Researcher: The target is a bacterial CopZ zinc binding domain-containing protein: MEKQRAETQPVFKKCPNCGFEWNDRESFLKDPDVEIVGYQVNFIRLSAGYFLFNHSCKGTFSVQAVEFKDLYHGPIFTKRATGQKECPEYCLHQDELRPCPAQCECAYVREILQTIKNRPKRRDSESFSSVHDSTKSQKIS

The starting nanobody is: QLQLVESGGGLVQAGGSMRLSCAASRNVILPYMGWHRQAPGKQRELVAKIFSDGIDYADSVKGRFTISRDNTKNTVYLQMNSLKVEDTAVYYCAAISGEDGNFYWGQGTQVTVSS

This is the structural model for those sequences.
């Protein structure tokens, strides 16, 4: 059995296509050149499932879902809804991004997916305030 | 422990054609399969990829190369037409395994385009 190589790297992720390196997770999540595009479930062990990302270099790569588990704070169910009426089978389709409506062991991973998908990118997190020194004294009263 | 085995490389004249094949050693879901290449003295670059139903090409090969896959055999192909000397490189098959999410590389196959 080969243990996952413990890479005490100074980086969070290196794009296997172009070699670009993200030094930490926050810079990765804020990078407008990175887009989450999929989720591959591992039905044997959900912690070994992974998210799929496109990079602006046209490369595709994965990051294990467990790297983002701390972004989720709700209940984590211990039973799978797979094969039951409430399961919409989203996890059977790698490009499906919608949250899971079922009380399913997989559901928390899809909530993490929403958090990543909806996270503000560097450009989206720019200051919106434009302080204009003007006599906006007409206020509503 | 997924293994990827390339075949089909060799010597070809400029303007010619060549087809590369890459077979996965196990019958597993491969959400991603692709071809990369590394020319002497250059970094490895993407040539073509398939993710789910989407196909993308590097700009330098668009219109000349075609990627396809046979999901029943976990095999990806690269048809290379109108080959140029600058296409000379070691071509690597790549895949992401659905089992572990890891990115796997083949050993590479040499393609040499002579003028």
């Amino acid at each position: 059995m080969e243990k996952q190589r413990a890479e005490t790297q100074p980086v969070f992720k290196k794009c296997p296509n172009c070699g670009f390196e993200w030094n930490d997770r926050e810079s990765f999540l804020k990078d407008p050149d990175v887009e989450i595009v999929g989720y591959q479930v591992n039905f044997i062990r959900l912690s070994a499932g992974y998210f799929l990302f496109n990079h602006s270099c046209k490369g595709t790569f994965s990051v294990q879902a467990v790297e983002f588990k701390d972004l989720y704070h709700g209940p984590i169910f211990t039973k799978r809804a797979t094969g039951q009426k409430e399961c919409p089978e989203y996890c059977l389709h790698q490009d499906e991004l919608r949250p899971c409506p079922a009380q399913c062991e997989c559901a928390y991973v899809r909530e993490i997916l929403q958090t990543i998908k909806n996270r503000p990118k560097r450009r989206d997190s720019e200051s919106f305030s434009s302080v204009h020194d003007s006599t906006k004294s007409q206020k509503i009263s | 422990q997924l293994q990827l085995v390339e075949s089909g490389g060799g010597l070809v004249q400029a303007g010619g054609s060549m087809r590369l094949s890459c077979a996965a050693s196990r019958n597993v879901i491969l959400p991603y399969m692709g071809w990369h290449r590394q020319a002497p003295g250059k970094q490895r670059e993407l040539v073509a990829k398939i993710f789910s139903d989407g196909i993308d090409y590097a700009d330098s090969v668009k219109g000349r190369f075609t990627i396809s896959r046979d999901n029943t055999k976990n095999t990806v192909y690269l048809q290379m037409n109108s080959l140029k000397v600058e296409d000379t490189a070691v071509y690597y098959c790549a895949a992401i395994s659905g089992e572990d999410g890891n990115f796997y590389w083949g050993q590479g196959t040499q393609v040499t385009v002579s003028s």

Modeller: None of these binders has been made or tested, so every structure and binding effect is a prediction.

Researcher: Numbering each chain sequentially, is the nanobody's F103N variant a weaker or stronger partner for the target?

Modeller: Much stronger, the predictions say. At this CDR3 position, phenylalanine rests against target P16. Asparagine keeps that contact, reaches target F61 and hydrogen-bonds to the backbone of target T60. Elsewhere, binder H36 loses its hydrogen bond to target N17, and binder K49 loses its bonds to target T60 and the K58 backbone. A short amide that can pair with the target's strand seems to outweigh those losses. This design becomes the template for further substitutions.

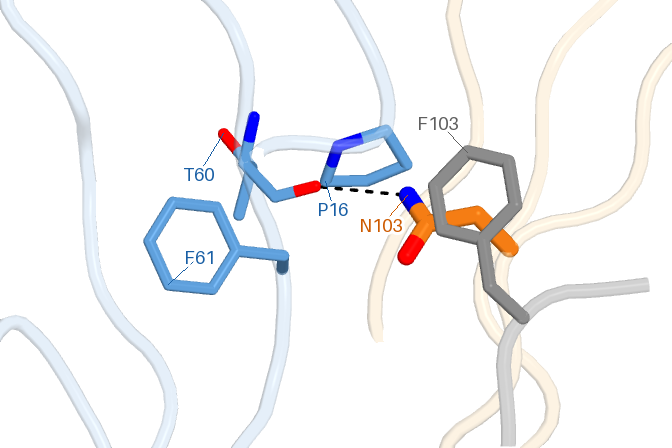
F103N beside target P16, T60 and F61, with the old side chain gray, the new one orange and target residues blue. In every panel, a dashed line is a polar contact in that particular model; the text counts only contacts that most of the models share.

Researcher: Does F51I improve complementarity at the interface?

Modeller: Yes, predicted binding improves. The CDR2 phenylalanine contacts target V37, L52 and D95, and isoleucine keeps these while adding Q94. Binder P31 also gains contact with target Q40, binder S52 meets target H93, and binder K49 hydrogen-bonds to target N54. The smaller side chain may cover the hydrophobic patch while letting its neighbours settle closer. The template is now F51I/F103N.

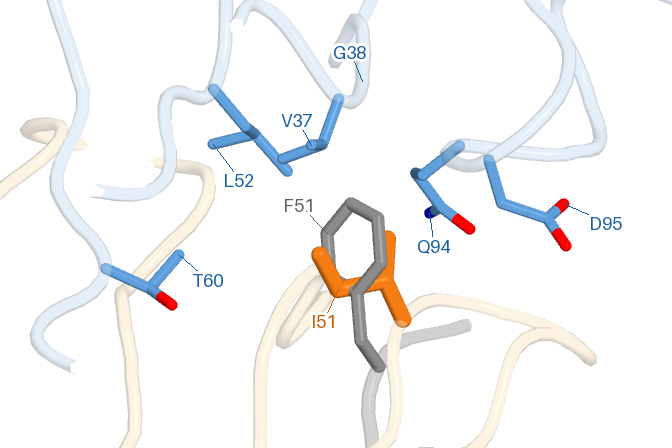
F51I with target V37, L52, Q94 and D95.

Researcher: Should P31I be considered a downgrade from the template?

Modeller: Yes, a predicted downgrade. This CDR1 proline lies against target Q40 and Q94. Isoleucine retains both and adds target L52, so the contacts alone don't explain the decline. Proline's rigid ring may help shape the loop.

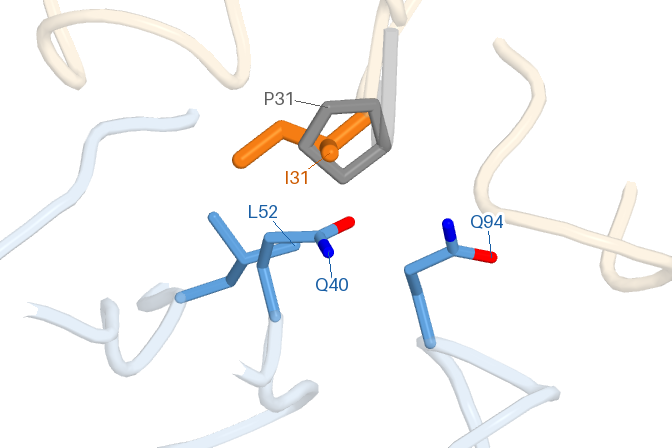
P31I with target Q40, L52 and Q94.

Researcher: Would P31L bind more weakly than the template, or more strongly?

Modeller: Far more weakly, by the prediction. Leucine keeps target Q40 but trades Q94 for Y50 and L52. New hydrogen bonds join binder R44 to the backbone of target N17, and the binder's G101 backbone to target Y50. These gains apparently cannot make up for losing proline's shape or its contact with Q94.

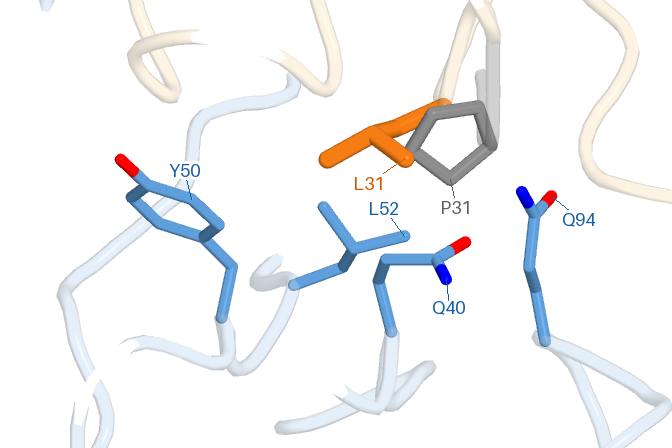
P31L with target Q40, Y50, L52 and Q94.

Researcher: What happens to binding if we go with Y32N?

Modeller: Modelled binding gets much weaker. The CDR1 tyrosine sits against target T60. With asparagine, the complex cannot be placed reliably, so its contacts are unknown. A short amide probably cannot replace the ring's broad packing surface.

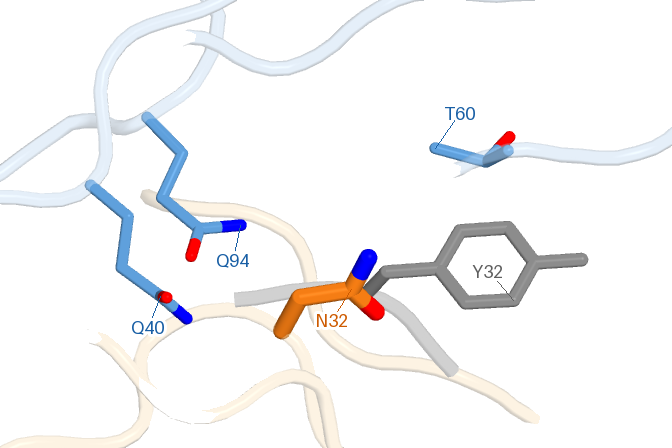
Y32N with target Q40, T60 and Q94.

Researcher: Tighter or looser binding after G54N?

Modeller: Neither, really, as computed. This CDR2 glycine hydrogen-bonds to target D95 through its backbone. Asparagine preserves the bond and also leans on D95, while binder S52 loses contact with target H93. The backbone interaction seems to work with either residue. The template keeps glycine.

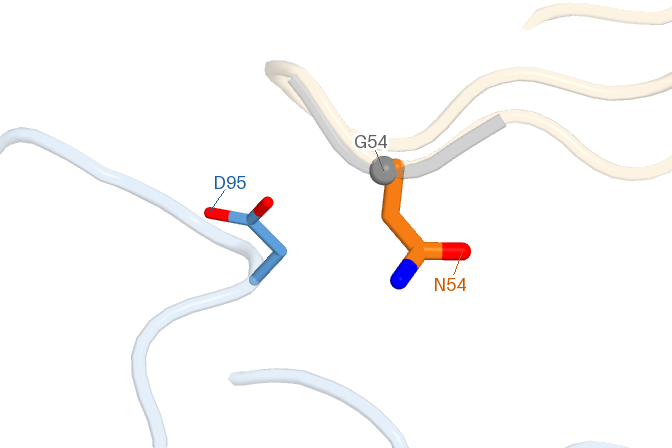
G54N with target D95.

Researcher: Is the I96Q variant a weaker or stronger partner?

Modeller: Much weaker, it appears from the prediction. In CDR3, isoleucine nestles against target T60 and F61, whereas the glutamine design has no dependable bound structure. This stretch of strand likely prefers a branched, nonpolar partner to a flexible amide that is costly to bury.

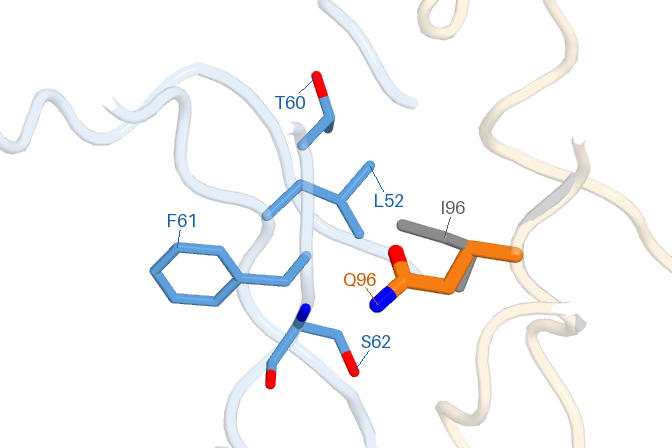
I96Q, overlaid on the template's pose, with target L52, T60, F61 and S62.

Researcher: Does P31T improve the fit to the target?

Modeller: No, predicted binding worsens. Threonine keeps proline's contacts with target Q40 and Q94, adds L52 and hydrogen-bonds to Q40. Polar and nonpolar replacements alike thus reach target L52 yet fare worse, which suggests that proline's compact, constrained ring matters more than added contact.

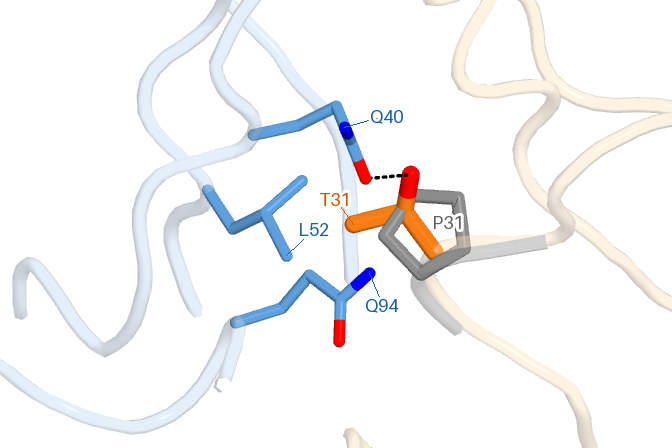
P31T with target Q40, L52 and Q94.

Researcher: Should we count G101F as a downgrade?

Modeller: Yes, a large one in the predictions. The backbone of this CDR3 glycine hydrogen-bonds to target S62. No trustworthy arrangement emerges with phenylalanine, so I can only infer that its ring crowds the site or that the loop needs glycine's backbone freedom.

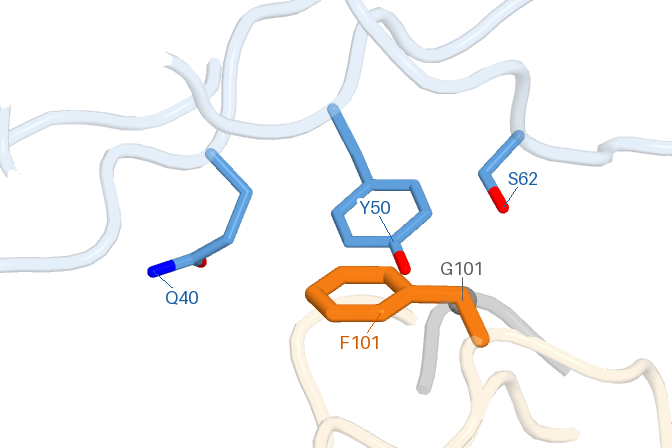
G101F with target Q40, Y50 and S62.

Researcher: Would G101V bind more weakly or more strongly than the template?

Modeller: It is expected to bind far more weakly. The bound geometry is too uncertain to say whether glycine's hydrogen bond to target S62 survives. Valine is considerably smaller than phenylalanine, so the difficulty seems to go beyond aromatic bulk.

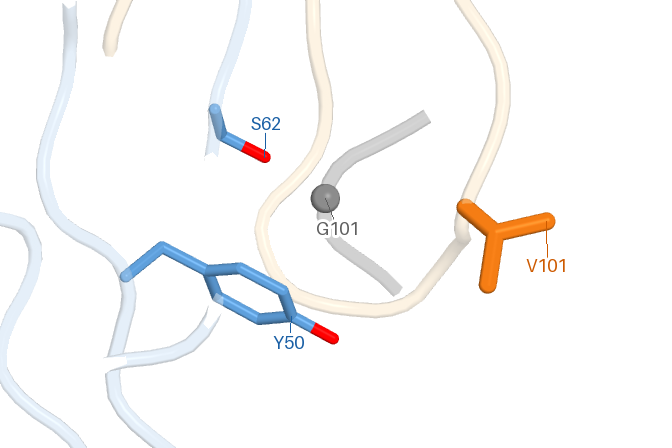
G101V, overlaid on the template's pose, with target Y50 and S62.

Researcher: What happens to binding with D53N?

Modeller: Nothing much; predicted binding is roughly unchanged. At this CDR2 position, aspartate and asparagine both only graze target H93 and D95, which may be why removing the charge matters so little. Aspartate stays in the template.

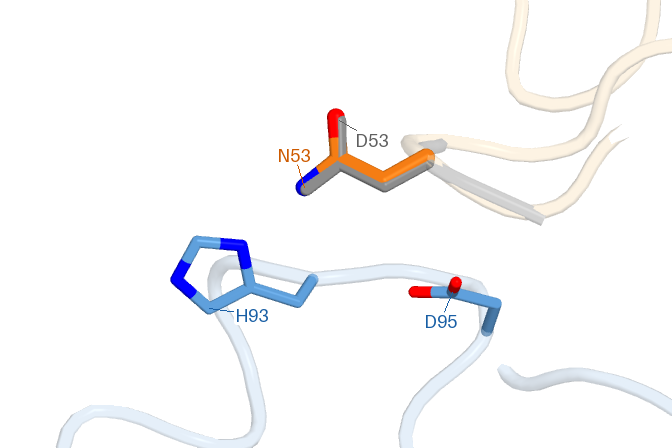
D53N with target H93 and D95.

Researcher: Tighter or looser after N103L?

Modeller: Far looser, as modelled. The template's asparagine touches target P16 and hydrogen-bonds to the T60 backbone, while the leucine design cannot be positioned with confidence. Leucine is similar in size, but its side chain cannot form that bond, pointing to the amide as the useful feature.

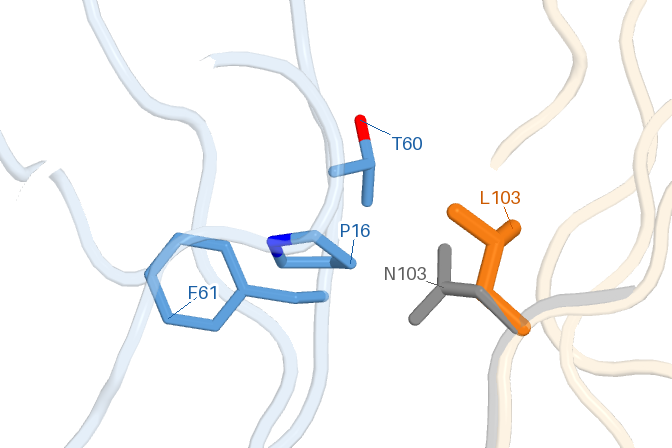
N103L, overlaid on the template's pose, with target P16, T60 and F61.

Researcher: Does G98L make a weaker or stronger partner?

Modeller: Weaker, the prediction indicates. This CDR3 glycine only brushes target Q40 and Y50. Leucine packs against both, and the binder's G101 backbone gains a hydrogen bond to target Y50. Those gains don't account for the result; perhaps the loop strains to accommodate a side chain.

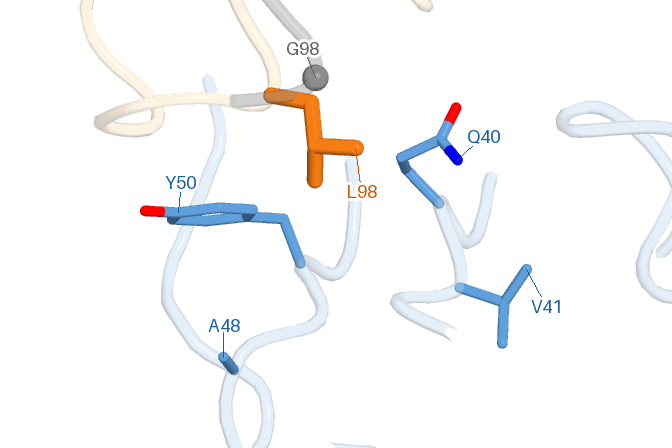
G98L with target Q40, V41, A48 and Y50.

Researcher: Does G101M improve complementarity?

Modeller: No, computed binding worsens sharply. Methionine retains glycine's backbone hydrogen bond to target S62 and lies against Q40, Y50 and S62, but the backbone of binder D100 loses its bond to target Y50. With aromatic, branched and flexible side chains all faring badly, the loop probably depends on glycine's small size or conformational freedom.

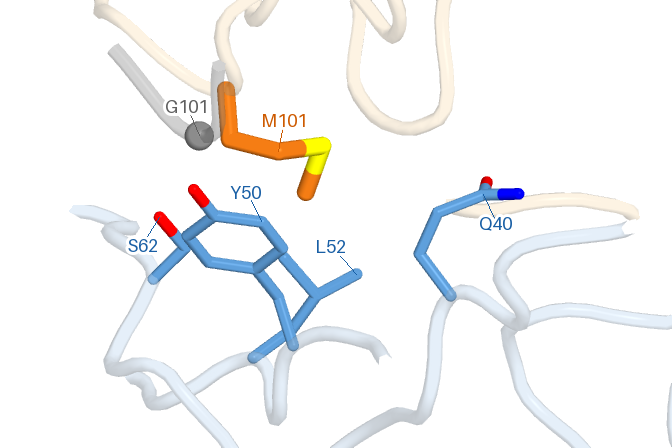
G101M with target Q40, Y50, L52 and S62.

Researcher: Is N103R a downgrade from the template?

Modeller: Yes, it is predicted to be a steep one. Asparagine fits against target P16 while bonding to the T60 backbone, but arginine yields no reliable complex to compare. It can donate hydrogen bonds, yet it is long and charged, so the site seems to need a polar group at the proper reach.

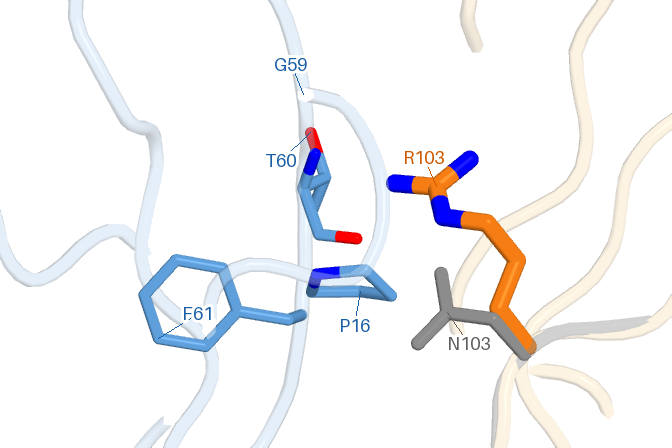
N103R, overlaid on the template's pose, with target P16, G59, T60 and F61.

Researcher: Which design is best overall?

Modeller: F51I/F103N, which has a confidently modelled interface and is predicted to bind far better than the start: QLQLVESGGGLVQAGGSMRLSCAASRNVILPYMGWHRQAPGKQRELVAKIISDGIDYADSVKGRFTISRDNTKNTVYLQMNSLKVEDTAVYYCAAISGEDGNNYWGQGTQVTVSS

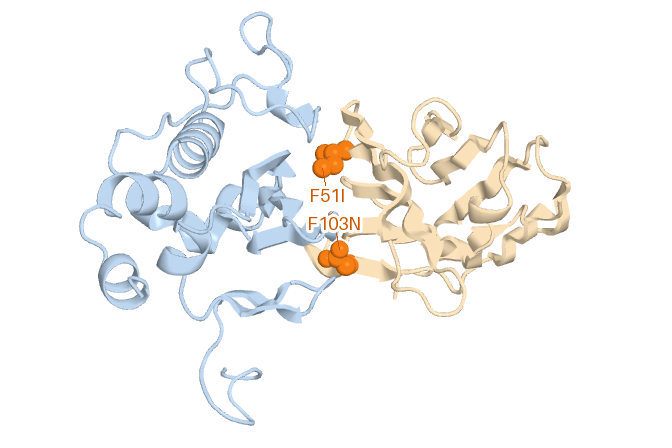
The final complex, with the target pale blue, the binder pale orange and the F51I/F103N side chains as orange spheres.

Researcher: What does this target want from a binder?

Modeller: The predictions favor a short amide at binder position 103, beside target P16 and bonded to the T60 backbone, over phenylalanine, leucine or arginine. At binder position 51, they prefer isoleucine to phenylalanine against target V37, L52, Q94 and D95. They also favor keeping the binder's aromatic Y32 on target T60, its nonpolar I96 on target T60 and F61, and its P31 against target Q40 and Q94.

In CDR3, they favor glycine at 98 and especially at 101, whose backbone bonds to target S62. Binder positions 53 and 54 accept asparagine without clear gain. The predictions argue against replacing the packing side chains at 32 and 96 with amides, and against giving up P31 or those CDR3 glycines simply to add contacts.